# Mutating a nanobody against a bacterial SMC domain protein

Target, the SMC domain protein: MNDSSKNQLSKVMIKGFKSIEKCELELTSLNVFIGCNGSGKSNFINFFQMVRQILAKNFQSYVSKQGGPDALLYFGRKRTRQLQAEISFINSGYCFALEPTHDNRMMFTNESYCNDSDSHCIAKGHFESKVPTGIKTPIDPLIVSEIKK

Binder, the starting nanobody: EVQLLESGGGLVQAGDSLRLSCAASGRTDDTYAMGWFRQAPGKEREFVAAISRLGDSTYYADSVKGRFTISRDNAKNTVYLQMNSLKPEDTAIYYCAATPLFYALRKGKESSVDYWGQGTQVTVSS

Folding the sequences together gives this model.
């Protein structure tokens, strides 16, 4: 049996993103809805859309189109200094932390990934993800599933 | 920029309990996943326990499961390791570890640890 077909989302942690002050969820299947009703569902979709743009190396354009760091941070940068996230799958993990800069961009203060073959703390102080394009993560299928299109 | 300081080690008898603390200082506004590793004389450092950034998830090495409990108090930036039913085999230097990625600690991957403490000695005599 091919175990790669079972590398499903197992945990999501989001802190400081839009209306989410903090949320840590452990999941048993991809069919489980994440977060709180009413205020959280669209923000979960928006979160995974942001992660898709991060991994596609298109993050700064995404930040600009969203209206800058204050549009992404929980109650803006005066309230929230850092956006943090961890996404765990059965066989891999990905995390990052983002801070606003004076020139209205979002900078990675850390970014890390890990799977069974590789384990890497990637970098600090960069503006586009340094995750190699060959690293397998099932984020794209999850994002398509959550968008309902 | 994060400094980790372990405390609570010492010499105890087999069967005793001991509680280790790891206080984080420096640039601590980030929530880190935290863990404990230990190194016995002449052996490689091994994973003991990990706790997620917010404290909702924990993971233990099989050799300590049921005897050790990891917990955290994020208001104090401190993580604890409660060690019960100690055995001579638990004798080691215990190191606090911090990384953003809980998954990496759960897999025991030392290369993914961003910050290490200096260690605290635990000695269990029979």
């Amino acid at each position: 049996m091919n175990d790669s077909s079972k590398n499903q989302l197992s945990k999501v942690m989001i802190k400081g993103f839009k209306s989410i002050e903090k949320c840590e969820l452990e999941l048993t299947s991809l069919n489980v809805f994440i977060g709180c009703n009413g205020s959280g569902k669209s923000n979960f979709i928006n979160f995974f859309q942001m992660v898709r743009q991060i991994l596609a190396k298109n993050f700064q354009s995404y930040v600009s189109k969203q209206g800058g760091p204050d549009a992404l941070l929980y109650f803006g940068r005066k309230r929230t200094r850092q956006l943090q996230a961890e996404i765990s799958f059965i066989n891999s993990g990905y995390c990052f932390a983002l801070e606003p800069t004076h020139d209205n961009r979002m900078m990675f203060t850390n970014e890390s990934y890990c799977n069974d073959s590789d384990s890497h703390c990637i970098a600090k102080g960069h503006f586009e993800s340094k995750v190699p394009t060959g690293i397998k993560t099932p984020i794209d299928p999850l994002i398509v599933s959550e968008i309902k299109k | 920029e994060v400094q980790l300081l372990e405390s609570g080690g010492g010499l105890v008898q087999a069967g005793d309990s001991l509680r280790l603390s790891c206080a984080a200082s420096g640039r601590t506004d980030d929530t880190y996943a935290m863990g404990w590793f230990r190194q016995a004389p002449g052996k490689e450092r091994e994973f003991v326990a990990a706790i997620s950034r917010l404290g909702d998830s924990t993971y233990y090495a099989d050799s300590v499961k049921g005897r050790f409990t990891i917990s955290r108090d994020n208001a104090k930036n401190t993580v604890y390791l409660q060690m019960n039913s100690l055995k001579p085999e638990d004798t080691a230097i215990y190191y606090c570890a911090a990384t953003p990625l809980f998954y990496a600690l759960r897999k025991g991957k030392e290369s993914s640890v961003d910050y290490w403490g200096q260690g605290t000695q635990v000695t269990v005599s029979s």

The site consists mostly of β-strands. The binder's CDR1 lies near target Q82 and E99, CDR2 near target M13 and E24, and CDR3 across target E86, G93 and C114. Numbering is sequential along each chain, not by an antibody scheme.

Every structure and binding outcome here comes from computation rather than experiment. Each variant is made from the parent sequence, the best design so far, which changes only when a variant improves on it.

## D29F/P100F

Problem: Binder D29 grazes target Q84, and binder P100 rests on target N110. Is D29F/P100F predicted to bind more strongly or weakly than the parent sequence?

Solution: More weakly. No reliable pose emerges, so contacts cannot show which phenylalanine is responsible.

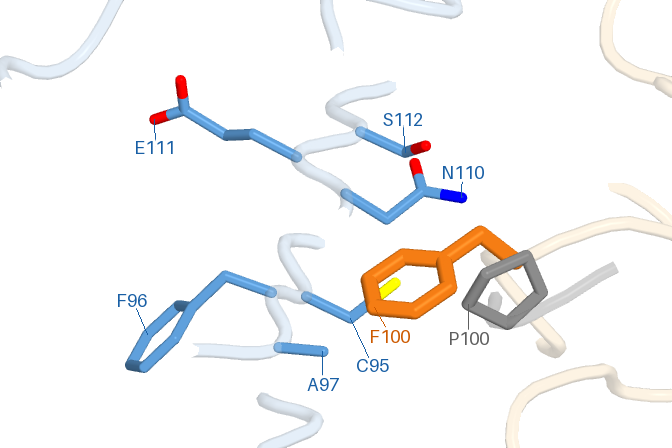
P100F near target C95, A97 and N110, with the old side chain gray, the new one orange and target residues blue. Throughout, dashed lines are the polar contacts of just the one model drawn; a bond that most other predictions lack is treated as absent in the text.

## Y103W

Problem: Binder Y103 lies against target N91–G93 and C114, hydrogen-bonding to target E86, N91 and D116. Would Y103W help or hurt the modelled interaction?

Solution: Hurt. The complex becomes uncertain; the larger ring may fit poorly in this parent sequence.

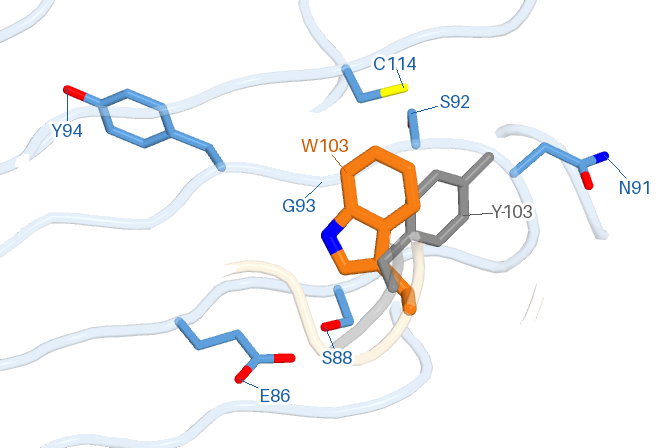
Y103W beside target E86, N91 and C114.

## T31D/Y103L

Problem: Binder T31 brushes target K15 and Q84, while binder Y103 covers the target's N91 loop. What binding prediction would you anticipate for T31D/Y103L?

Solution: Essentially no change. Leucine still touches the loop but loses tyrosine's hydrogen bonds. New bonds from binder D31 to target Q82 and Q84 may compensate.

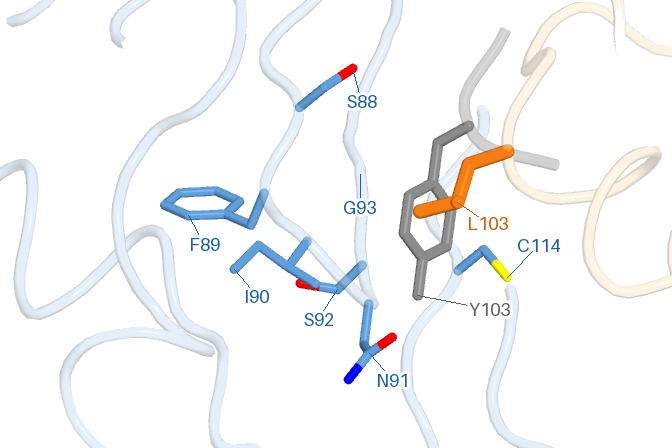
Y103L near target N91 and S92.

## Y103L/Y115D

Problem: Binder Y103 bonds to target E86, N91 and D116, and binder Y115 to target K124. Is Y103L/Y115D a stronger or weaker predicted binder?

Solution: Neither, about on par. Leucine touches target N91, S92 and C114, and aspartate finds no lasting partner. The lost bonds appear replaceable, perhaps by gains such as binder D56 pairing with target K11.

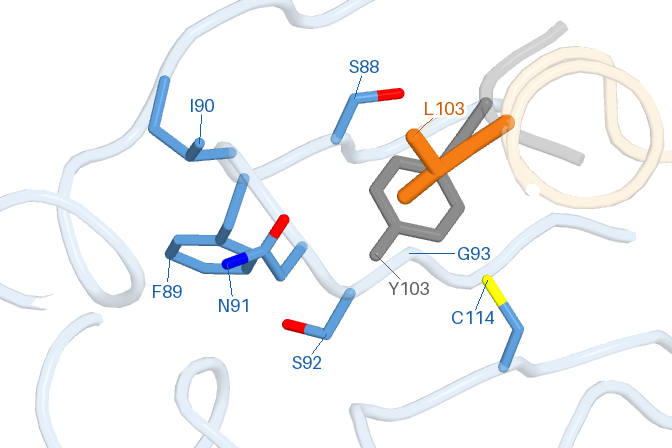
Y103L near target N91, S92 and C114.

## K109A

Problem: In CDR3, binder K109 leans on target C114 and bonds to the backbone of target N115 and D116. Would K109A help or hurt predicted binding?

Solution: Hurt. The binder cannot be placed confidently, probably because alanine lacks both lysine's reach and its hydrogen-bonding amine.

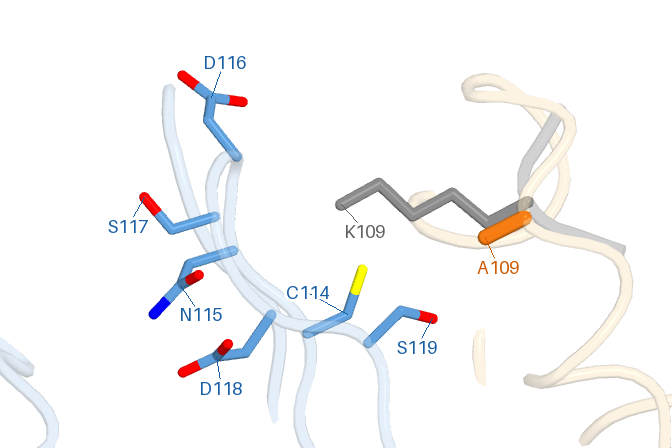
K109A laid onto the parent pose, near target C114–D116.

## S52H/L54Y

Problem: Binder S52 bonds to target E24, and binder L54 touches target M13, K22 and E24. What computed outcome would you anticipate for S52H/L54Y?

Solution: A decline, with no dependable pose. The rings may crowd CDR2 against the strands, though neither mutation is tested alone.

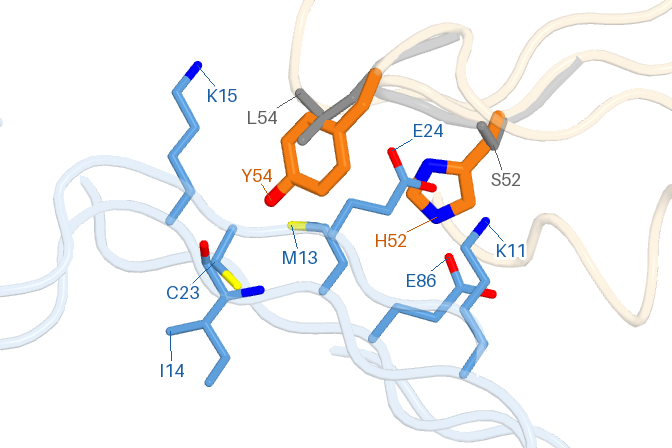
S52H/L54Y laid onto the parent pose, near target M13 and E24.

## P100F

Problem: Binder P100, in CDR3, contacts target N110. Is P100F alone a stronger or weaker predicted binder?

Solution: Neither. The ring spreads over target C95, F96, A97 and N110 without clear benefit. That tolerance suggests D29F, alone or in combination, caused the earlier decline.

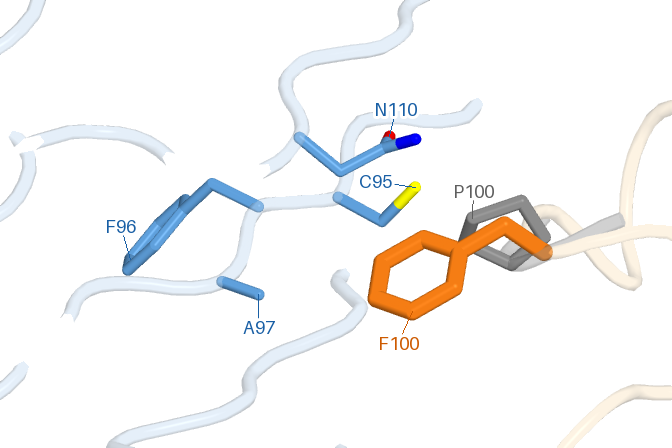
P100F beside target C95–A97 and N110.

## D29H/K109G

Problem: Binder D29 scarcely reaches target Q84, whereas binder K109 engages target C114–D116. Would D29H/K109G help or hurt the modelled interaction?

Solution: Hurt. The pose is unresolved, as with K109A. Losing lysine could suffice to explain this, although histidine may contribute.

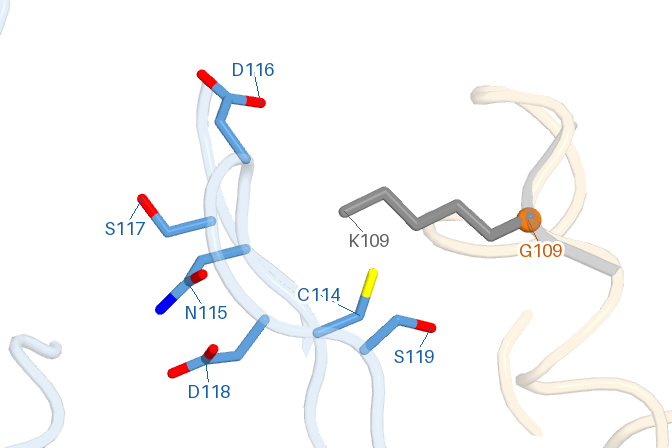
K109G laid onto the parent pose, near target C114–D116.

## S52R/L54T

Problem: Binder S52 and L54 both contact target E24, with the leucine also covering target M13 and K22. What prediction would you anticipate for S52R/L54T?

Solution: A decline. No convincing complex forms. Despite its complementary charge, arginine may be too long here, or threonine may supply too little nonpolar surface.

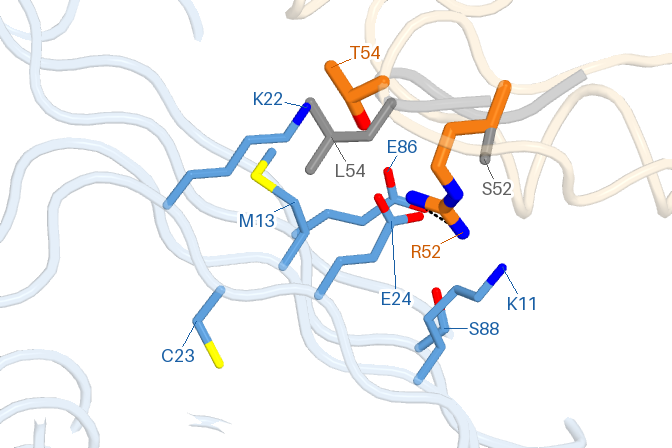
S52R/L54T near target M13, K22 and E24.

## P100F/L101F

Problem: Binder P100 meets target N110, and binder L101 sits among target E86, G93–C95 and S112–C114. Is P100F/L101F a stronger or weaker predicted binder?

Solution: Stronger, and it becomes the parent sequence. Binder F101 keeps leucine's partners, and binder F100 touches target Q84, A97 and N110. Binder D30 leaves the like-charged target E99 for salt bridges with target K15 and K22. Since P100F alone is neutral, L101F seems to matter, perhaps by adjusting the fit jointly with it.

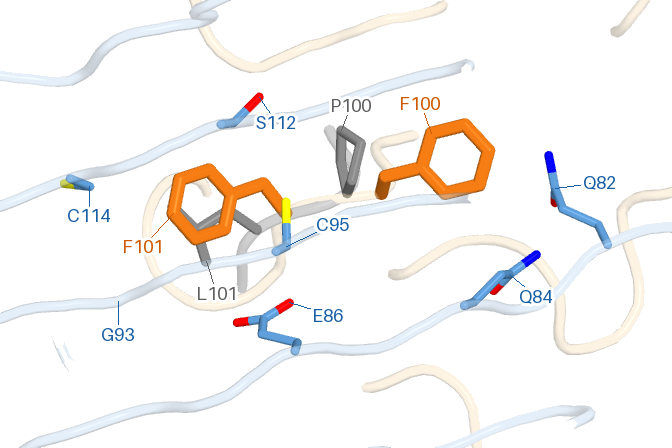
P100F/L101F near target Q84, E86, C95 and C114.

## R53W/Y103W

Problem: Binder R53 touches target M13, bonds to target Q84 and forms a salt bridge with target E86. Binder Y103 rests on target S92, G93 and C114. Would R53W/Y103W help or hurt predicted binding?

Solution: Help, greatly, and both are carried forward. Binder W53 covers target M13, Q84 and A85. Binder W103 extends to target S88 and N115 and bonds to the backbone of target F89 and S92. Broader packing plausibly explains the gain. Because Y103W hurts the starting design, its effect apparently depends on R53W or the previous mutations.

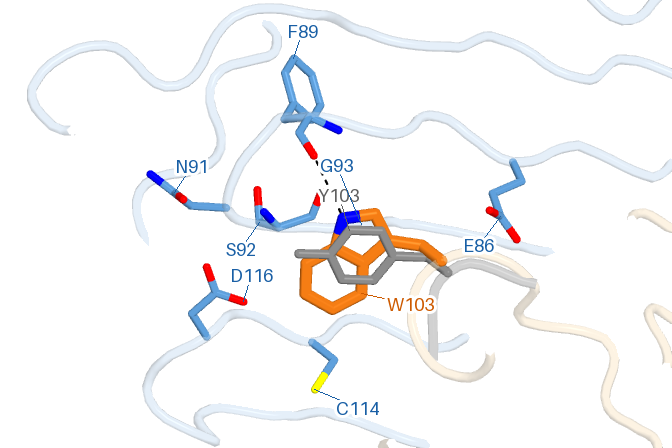
Y103W among target F89, S92 and C114.

## S112A

Problem: Binder S112, in CDR3, has no persistent target partner. What computed outcome would you anticipate for S112A?

Solution: Essentially no change. Alanine finds no partner either, suggesting the hydroxyl contributes little.

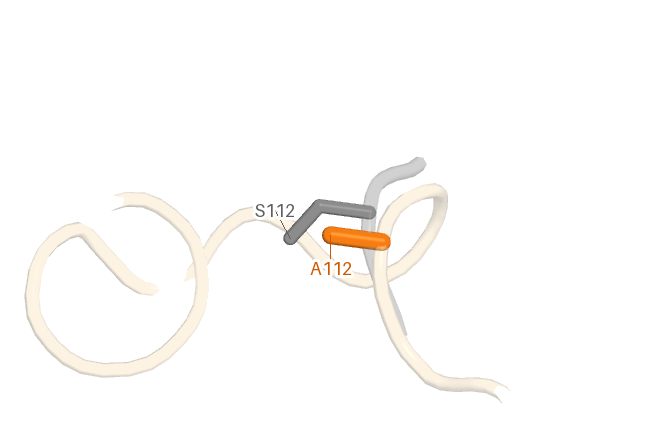
S112A, with no target residue near enough to draw.

## D30I/S57R

Problem: Binder D30 forms salt bridges with target K15 and K22, and binder S57 bonds to target K11 and E24. Is D30I/S57R a stronger or weaker predicted binder?

Solution: Much weaker. Isoleucine touches target Q82, while arginine pairs with target E26 but approaches the positive target K11. Lost polar contacts and repulsion probably outweigh the gains, though the mutations' shares are unknown.

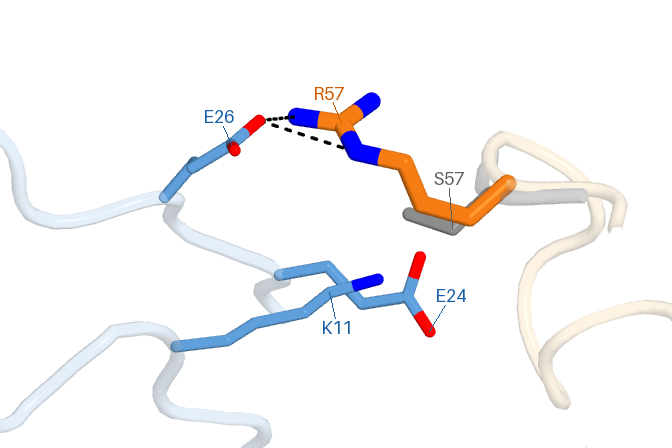
S57R near target K11, E24 and E26.

## T31H/F102Y

Problem: The backbones of binder T31 and F102 bond to target Q84 and E86 respectively, and the phenylalanine touches target K11 and M13. Would T31H/F102Y help or hurt the modelled interaction?

Solution: Neither, really. Histidine adds a bond to target Q82. Both backbone bonds persist, which may explain why the side chains can vary.

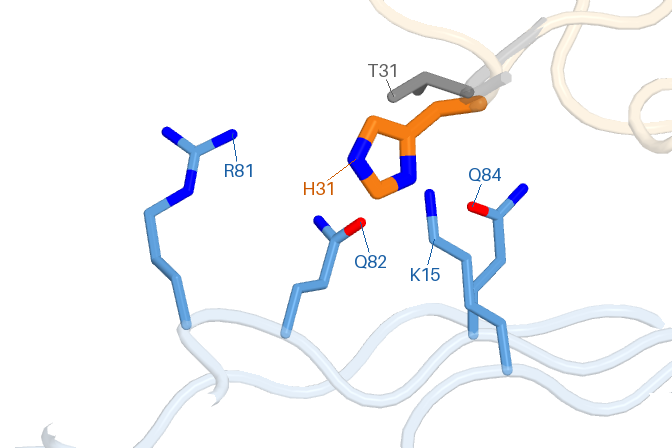
T31H beside target Q82 and Q84.

## R27Q/S111W

Problem: Binder R27 pairs with target E99 but sits near the positive target R81; binder S111 makes no stable contact. What prediction would you anticipate for R27Q/S111W?

Solution: Essentially no change. Glutamine sheds both attraction and repulsion. Tryptophan reaches target C114, D118, H120 and I122, but binder K109 leaves target C114, so gains and losses may cancel.

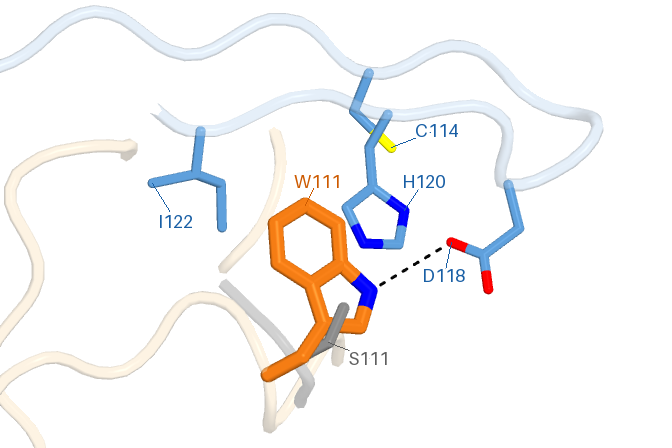
S111W near target C114, D118, H120 and I122.

## T31Y/R106I

Problem: Binder T31 bonds through its backbone to target Q84, and binder R106 skims target S10, S88 and F89. Is T31Y/R106I a stronger or weaker predicted binder?

Solution: Neither, about level. Tyrosine keeps the bond and touches target K15, while isoleucine has no regular contact. Both side chains seem peripheral.

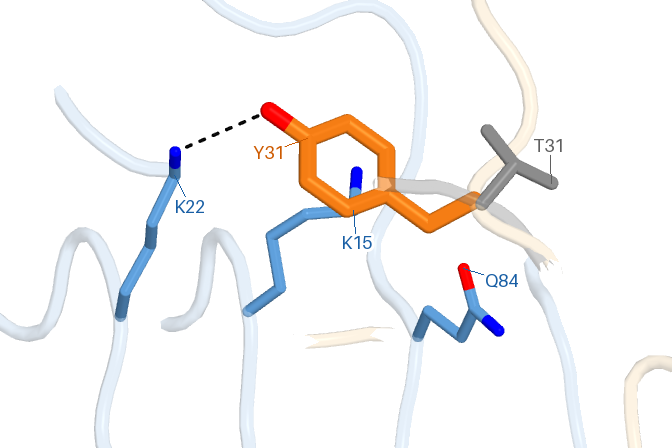
T31Y near target K15, K22 and Q84.

## F101L

Problem: Binder F101 sits among target E86, G93–C95 and S112–C114. Would F101L help or hurt predicted binding?

Solution: Help, and the reversion is kept. Leucine retains these partners except target S112. Binder D29 gains a backbone bond to target Q82, and binder D30 trades its salt bridges for bonds to target Q82 and T109. With both tryptophans present, the smaller residue may let the binder settle better.

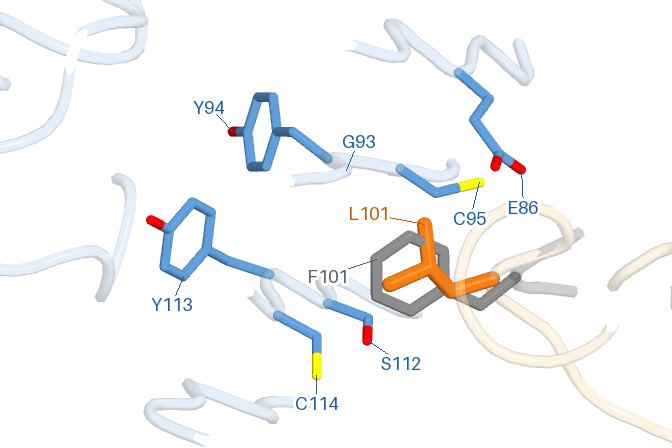
F101L among target E86, C95 and C114.

## S57N/F100G

Problem: Binder S57 bonds to target K11 and E24, and binder F100 covers target Q84, C95–A97 and N110–S112. What computed outcome would you anticipate for S57N/F100G?

Solution: A steep decline, without a trustworthy pose. Glycine removes the ring and may loosen CDR3, while asparagine may disturb serine's bonds. Either could be responsible.

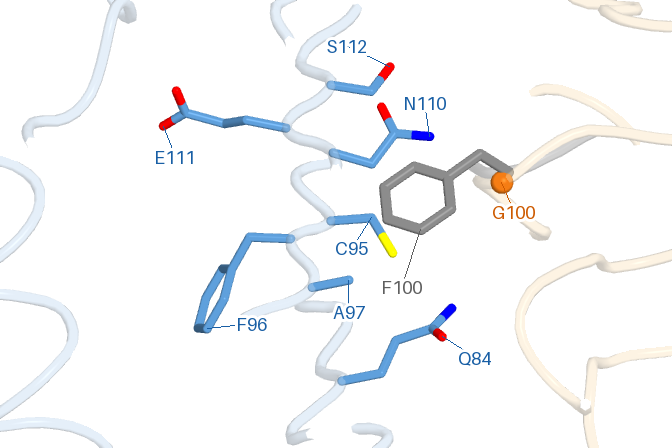
F100G laid onto the parent pose, near target C95, A97 and N110.

## The resulting design

The best design overall carries R53W/P100F/Y103W and is predicted to bind far better than the start, with a confidently modelled interface.

Final sequence: EVQLLESGGGLVQAGDSLRLSCAASGRTDDTYAMGWFRQAPGKEREFVAAISWLGDSTYYADSVKGRFTISRDNAKNTVYLQMNSLKPEDTAIYYCAATFLFWALRKGKESSVDYWGQGTQVTVSS

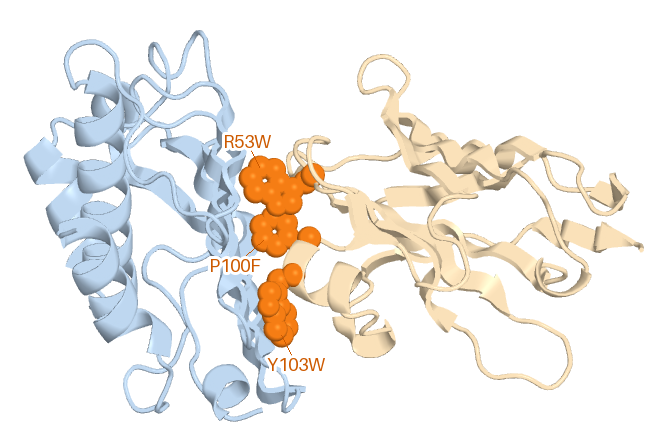
The final complex, with the target pale blue, the binder pale orange and the R53W/P100F/Y103W side chains as orange spheres.

## What this target wants

The predictions favor hydrophobic coverage of the strands and neighboring loop: binder W53 over target M13 and A85, binder F100 over target C95–A97, binder L101 between target G93 and C114, and binder W103 beside target N91 and S92. These work as a combination, since the preferred size at binder positions 101 and 103 changes with the surrounding sequence.

Around this core, they favor small polar binder residues S52 and S57 facing target E24, nonpolar L54 alongside them, a hydrogen-bonding D30 in CDR1, and the long, positive binder K109 near target C114 and D118. Binder positions 31 and 102 supply backbone bonds and tolerate the replacements tried.

The predictions argue against shortening binder K109. Less certainly, because the evidence comes from paired mutations, they discourage enlarging binder S52 or S57, placing rings at binder position 29, or removing binder D30's charge or F100's ring. Extra contacts at the rim bring no clear predicted gain.